Side-chain recognition between a minibinder and a DUF3037 protein

The target was a DUF3037 domain-containing protein from Rhodothermales: MPAFDYALVRAVWVPTGDAVTVGVLLQCRQARFLDVRLADGADAAARLGLDAALLGRSLGSVRQIVQGGAEAGPVGRLPPSERFHFLTAVRSTALQTTAVRTGVTDDPAAALDRIAHSVLGTRAEEASGLGTSPPASRV

The starting design, an 80-residue minibinder, was: MSEKERKERALSIAKIFLEFFALGEKHINTIPEAKKYFEEMKKIVASDDPDMKKFEKVFKKFDKALGINGASVFEKFANQ

Computed backbone of the complex, before any changes:
């Protein structure tokens, strides 16, 4: 199975190191896969005393860099592995990642979804789950 | 890569760093030297013809004031 790399995206109050996970960034170099799952950041901003609008824009910037292409500017034109490296190297700001971890998968999109459900669903998906319509086939 | 392309890339990366640093501006503002350098970096990026060499020098001073290491990451991706 191909190897993948991932890191959690965290909003951080730098003076104390208090952090809230706001996303998951994953690459699979063999599959030329790079993608991210992001929470909207409002809860993290409230909990850390960060400006919610600024956090939302910064998470939008992360998504643009991950997607790449002309609209993401010069950084968006880097190869996927270099965009992953850039995003994981920026660890001294209020928006940073954990250290990179590895795993193996035949399906990088499914691996990303599983990790994101585990780490984001604990907080944001419980709120989303409360607003989610019942499954059509069960109820 | 041309000199124009290198400057455009440096400017794009600088704007990303400033956006991410702005999230912690309340903390930056509690440290007079960090506040000074953050404001100077914003002014350089907003100028008609940004001096990206000056930006990098100020960024290193900002790093020192905050005890961080952002300028080395900036240099890596801006000058490649």

The site combined nonpolar target residues, including L54, L55, I65, V75 and F86, with a loop running from A89 to A94. The binder's first helix lay across it, while its fourth helix met target H85, F86 and A89. All structures and binding outcomes here were computed, and none was measured.

The first candidate was G70E, in the binder's fourth helix, where glycine made no stable contact. Predicted affinity rose. The glutamate lay against target V90 and S92 and hydrogen-bonded to S92 and the backbone of R91 and S92, probably supplying a partner for the loop's polar groups. This became the current lead.

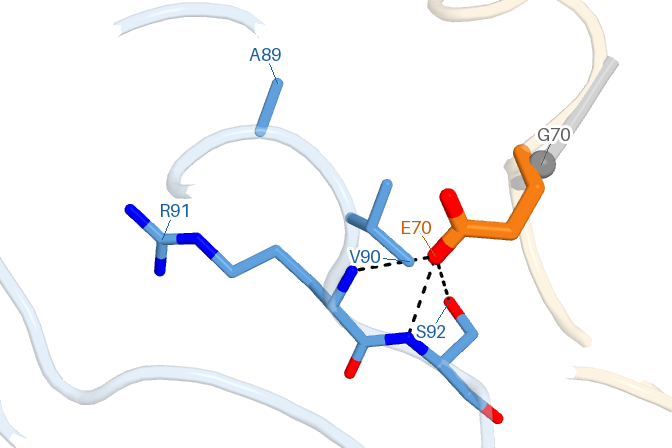
G70E beside target V90, R91 and S92, with the old side chain gray, the new one orange and target residues blue. Only one of the repeated predictions is pictured each time, with dashes for its possible hydrogen bonds; the text counts only contacts that most of the models share.

F17N replaced a ring that rested against target F86 and V90. The predicted effect was negative. Asparagine only grazed target R91, and binder E70 lost its hydrogen bond to that residue's backbone. A small amide was presumably a poor substitute on this nonpolar patch.

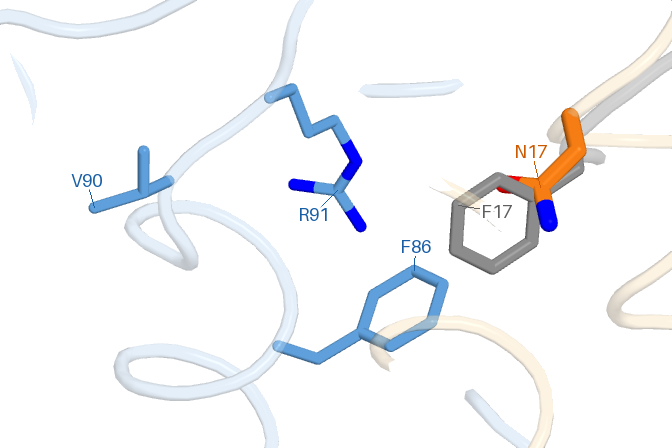
F17N with target F86, V90 and R91.

The next candidate combined F17L, F20W, G24D and V73I. In the lead, F17 touched target F86 and V90; F20 met S58, V62, T93 and L95; G24 brushed A94; and V73 met A89. The model rated this candidate more likely to bind. Tryptophan spanned target S58, S61, I65, F86, R91 and L95, aspartate hydrogen-bonded to the A94 backbone, and isoleucine added F86 and R91, while leucine made only light contact. Fuller packing and the new bond may both have helped, but no single mutation could be credited. All four were carried forward.

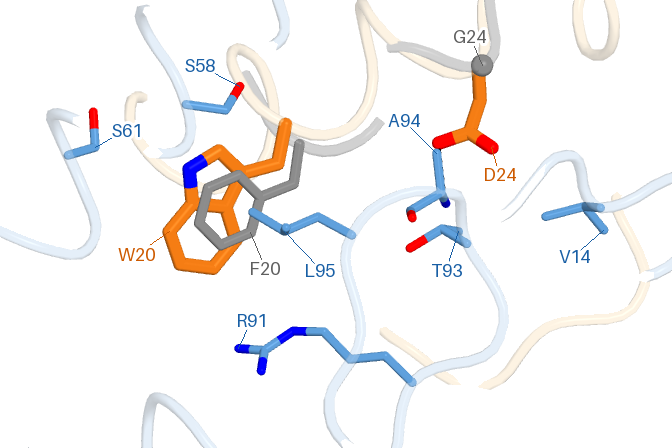
F20W and G24D among target S58, S61, R91, T93, A94 and L95.

W20E, F21N, D24F and H27I were then tried together. Besides the newly placed W20 and D24, they removed F21 from target T93 and H27 from target W13, V14 and P15. Predicted affinity fell sharply, and the model could not place the binder reliably. Putting a charge in a largely nonpolar pocket and removing a hydrogen-bond acceptor were plausible causes, though inseparable from the other changes.

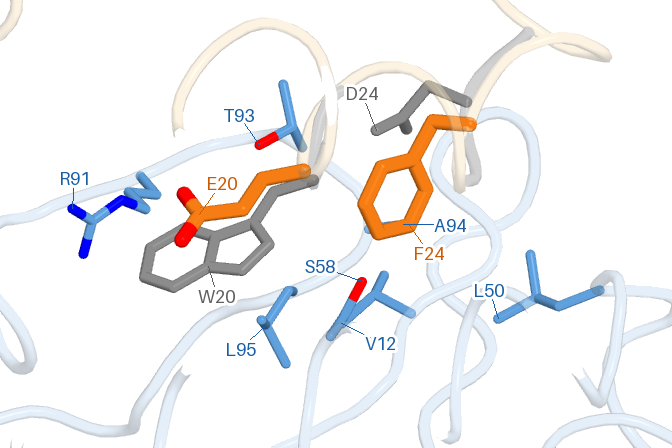
W20E and D24F laid onto the earlier design's pose, near target S58, R91, T93, A94 and L95.

Another candidate paired the reversions W20F and I73V with F21Y and A22E. W20 had filled its pocket, I73 had met target F86, A89 and R91, and F21 and A22 had touched target T93 and L54, respectively. The predicted effect was negative. Both reverted residues lost target R91, as did the salt bridge from binder E70. Tyrosine kept T93, while the new glutamate hardly reached L54. A looser hold on R91 may have contributed.

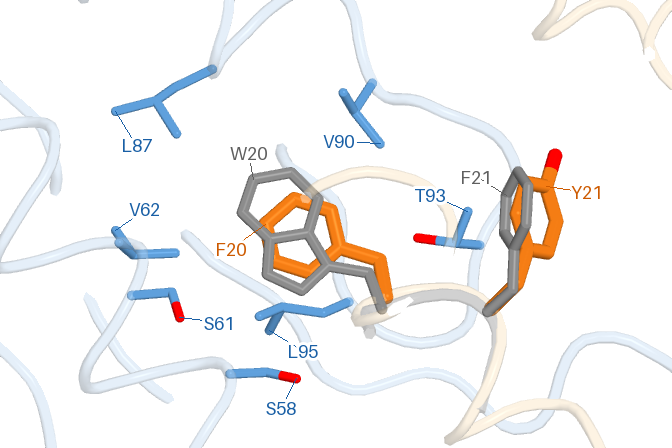
W20F and F21Y with target S58, S61, V62, T93 and L95.

F59L altered a residue in the binder's third helix that had no lasting contact with the target. Predicted affinity rose, and the mutation joined the current lead. Leucine made no such contact either, and binder E70 lost a hydrogen bond to target T93, so the contacts did not explain the gain. A change in the binder's internal packing was one possibility.

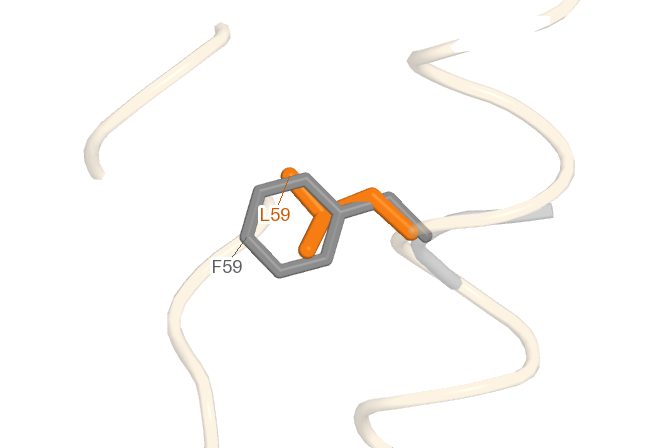
F59L, with no target residue close enough to be drawn.

I13Y exchanged an isoleucine seated against target V75 and F86. By the model, the result was far less likely to bind. Tyrosine kept only F86, while binder I16 lost target I65 and F86, and binder W20 lost I65. The larger ring probably fitted poorly and disturbed its neighbors along the helix.

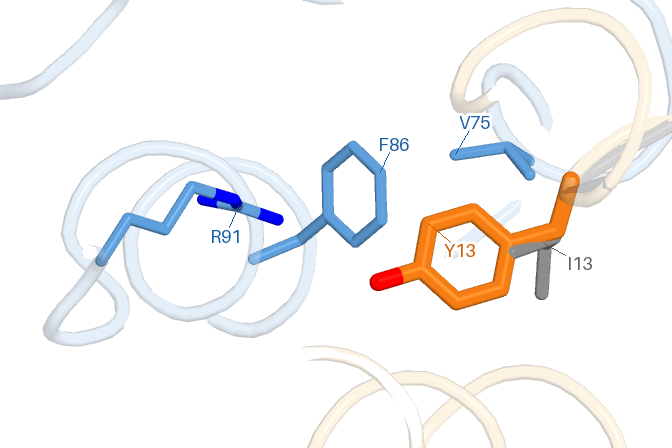
I13Y with target V75, F86 and R91.

R9H shortened a side chain that lay against target P74. The predicted effect was strongly negative. Histidine still touched P74 and added target L78, leaving the loss unexplained by contacts. Arginine's charge or flexible reach may have mattered.

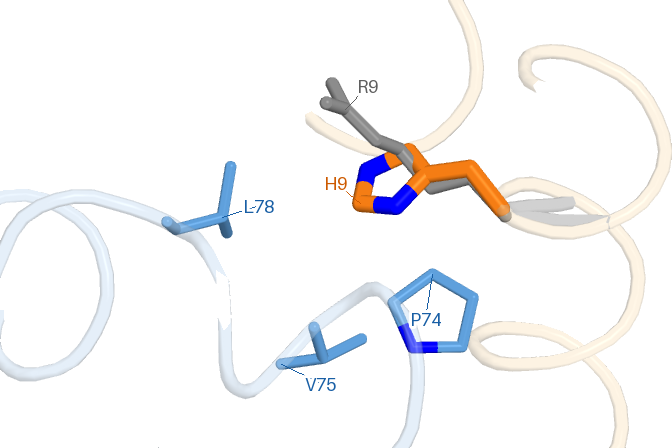
R9H beside target P74, V75 and L78.

W20S removed the ring lying among target S58, I65, F86, R91 and L95. Predicted affinity fell. Serine hydrogen-bonded to target R91 and touched T93, but the nonpolar contacts were gone, and binder I13, I16 and A22 each lost a partner. A hydrogen bond apparently could not compensate for an emptied pocket.

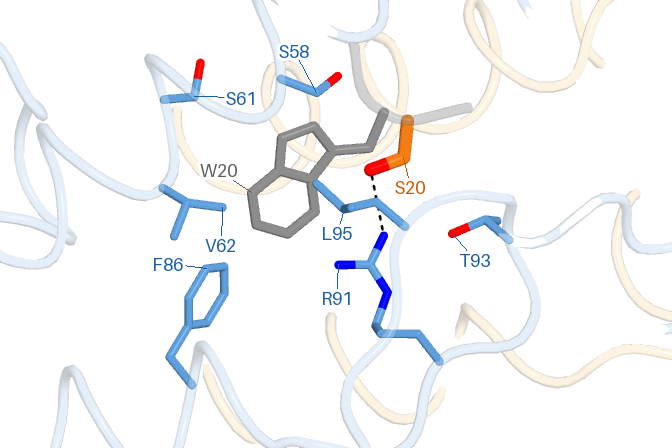
W20S with target S58, F86, R91, T93 and L95.

F21S took away the neighboring ring, which touched only target T93. Predicted affinity was essentially unchanged, and the lead stood. Serine made no persistent contact, while binder W20 gained target S61 and V62. The ring's contribution was probably small or easily offset.

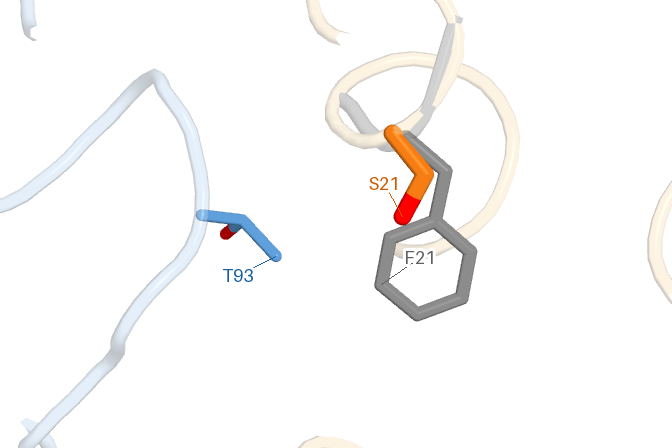
F21S beside target T93.

L17Q replaced a leucine that only skimmed target R91. The model judged this candidate less likely to bind. Glutamine brushed target T93, binder I16 and W20 both lost target I65, and binder A22 lost L54. Taken with F17N, this suggested that a nonpolar residue here supported the surrounding interface even with little direct contact.

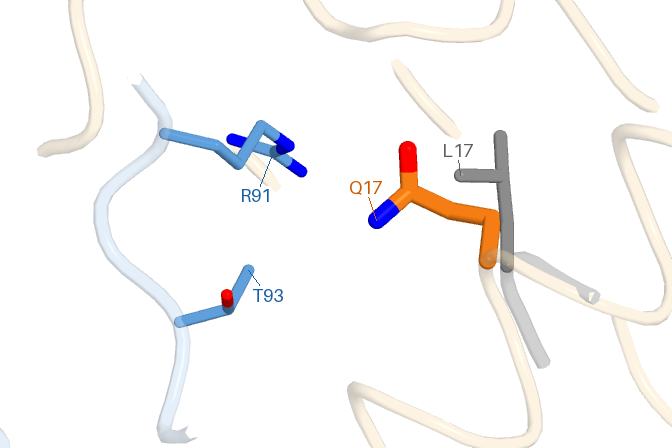
L17Q near target R91 and T93.

E8N removed a negative charge in glancing contact with target P74. The predicted effect was neutral, and the mutation was not kept. Asparagine touched P74 just as lightly, as might be expected at the rim of an interface.

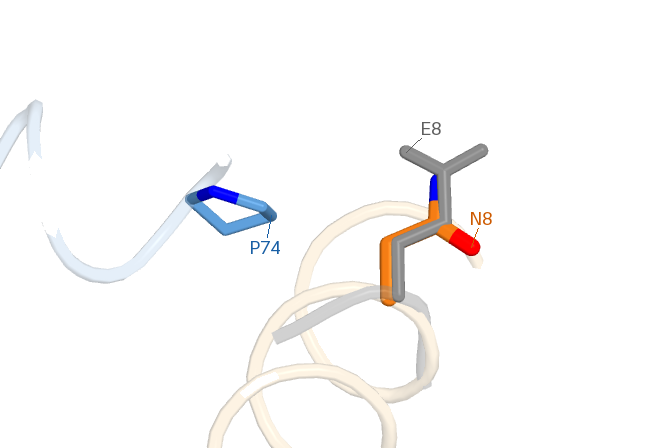
E8N near target P74.

G67K added a long, charged side chain to a binder loop where glycine had brushed target S92. Predicted affinity held about level, so the lead stayed. Lysine also only brushed S92, and probably remained mostly in solvent.

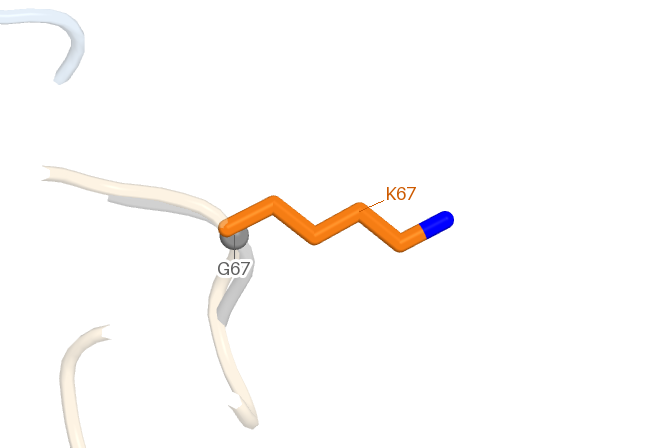
G67K, with no target residue near enough to be drawn.

L23A trimmed a leucine nestled against target L54, L55 and A94. Predicted affinity dropped. Alanine reached these residues only faintly, and binder D24 lost its hydrogen bond to the A94 backbone. A new salt bridge from binder E19 to target R57 apparently did not make up for the lost nonpolar packing.

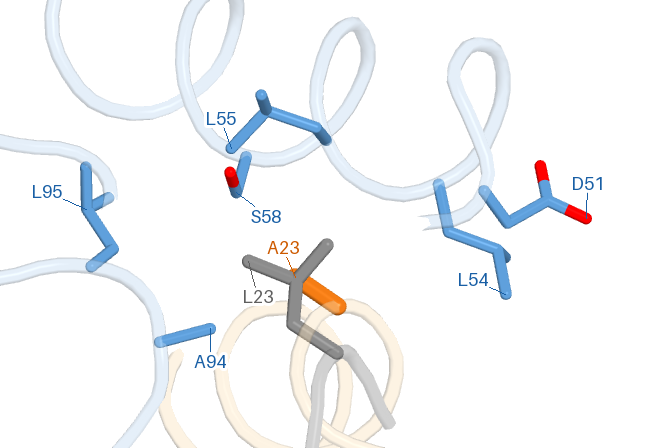
L23A with target L54, L55, S58 and A94.

S12M, G67F, I68S and F77T formed one candidate. S12 had touched target P74, G67 had brushed S92, I68 had met S92 and T93, and F77 had rested against L78, H85 and F86. The predicted effect was negative. Methionine added target G73 and V75, but residues 67 and 68 only grazed S92, threonine kept just F86, and binder I16 lost V75 and F86. Shrinking I68 and F77 may have outweighed any gain, although neither was tested alone.

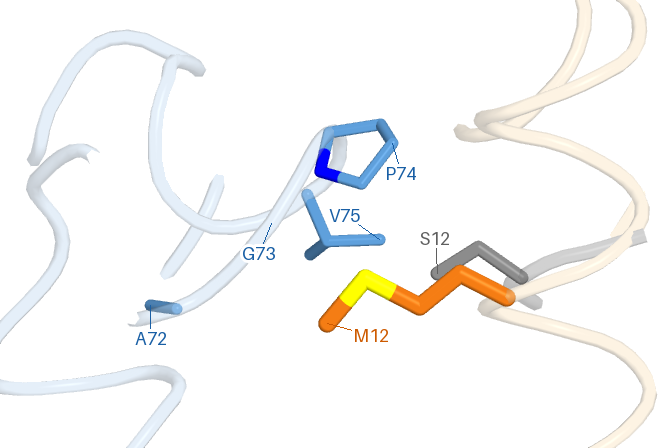
S12M with target G73, P74 and V75.

D24N neutralized the aspartate that touched target T93 and A94 and hydrogen-bonded to the A94 backbone. Predicted affinity fell steeply. Asparagine bonded instead to the backbone of target V12 and V14, and binder W20 lost target I65 and F86. Because an amide can donate hydrogen bonds as well as accept them, it may have favored different partners and drawn the helix out of position.

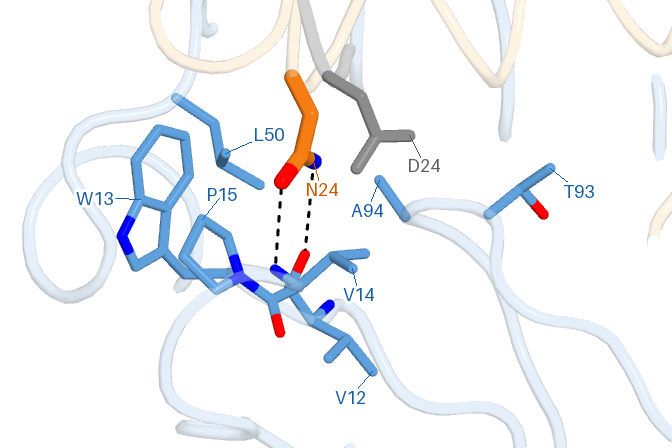
D24N with target V12, W13, V14, T93 and A94.

The best design overall carried F17L, F20W, G24D, F59L, G70E and V73I. Its predicted affinity was far above that of the start, and its interface was modelled with confidence: MSEKERKERALSIAKILLEWFALDEKHINTIPEAKKYFEEMKKIVASDDPDMKKFEKVLKKFDKALGINEASIFEKFANQ

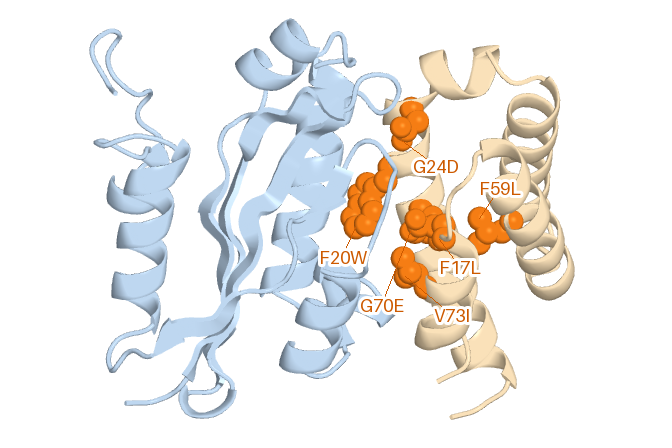
The whole final complex, with the target pale blue, the binder pale orange and side chains that differ from the start as orange spheres.

The predictions favored a nonpolar face on the binder's first helix, flanked by acidic side chains reaching the target's loop. That face needed a large aromatic at position 20 for the pocket around target I65, F86 and L95, isoleucine at 13 for V75 and F86, leucine at 23 for L54 and L55, and a nonpolar residue at 17. Aspartate at 24 suited the target's A94 backbone, and glutamate at 70 paired with R91 in the best design. Arginine was preferred at 9 and leucine at 59, for unclear reasons. Binder I16, I68, I73 and F77 completed the modelled packing without being tested singly, while positions 8, 21 and 67 tolerated the single mutations tried. The model disfavored shrinking residues 20 or 23, tyrosine at 13, histidine at 9, and an amide at 17 or 24.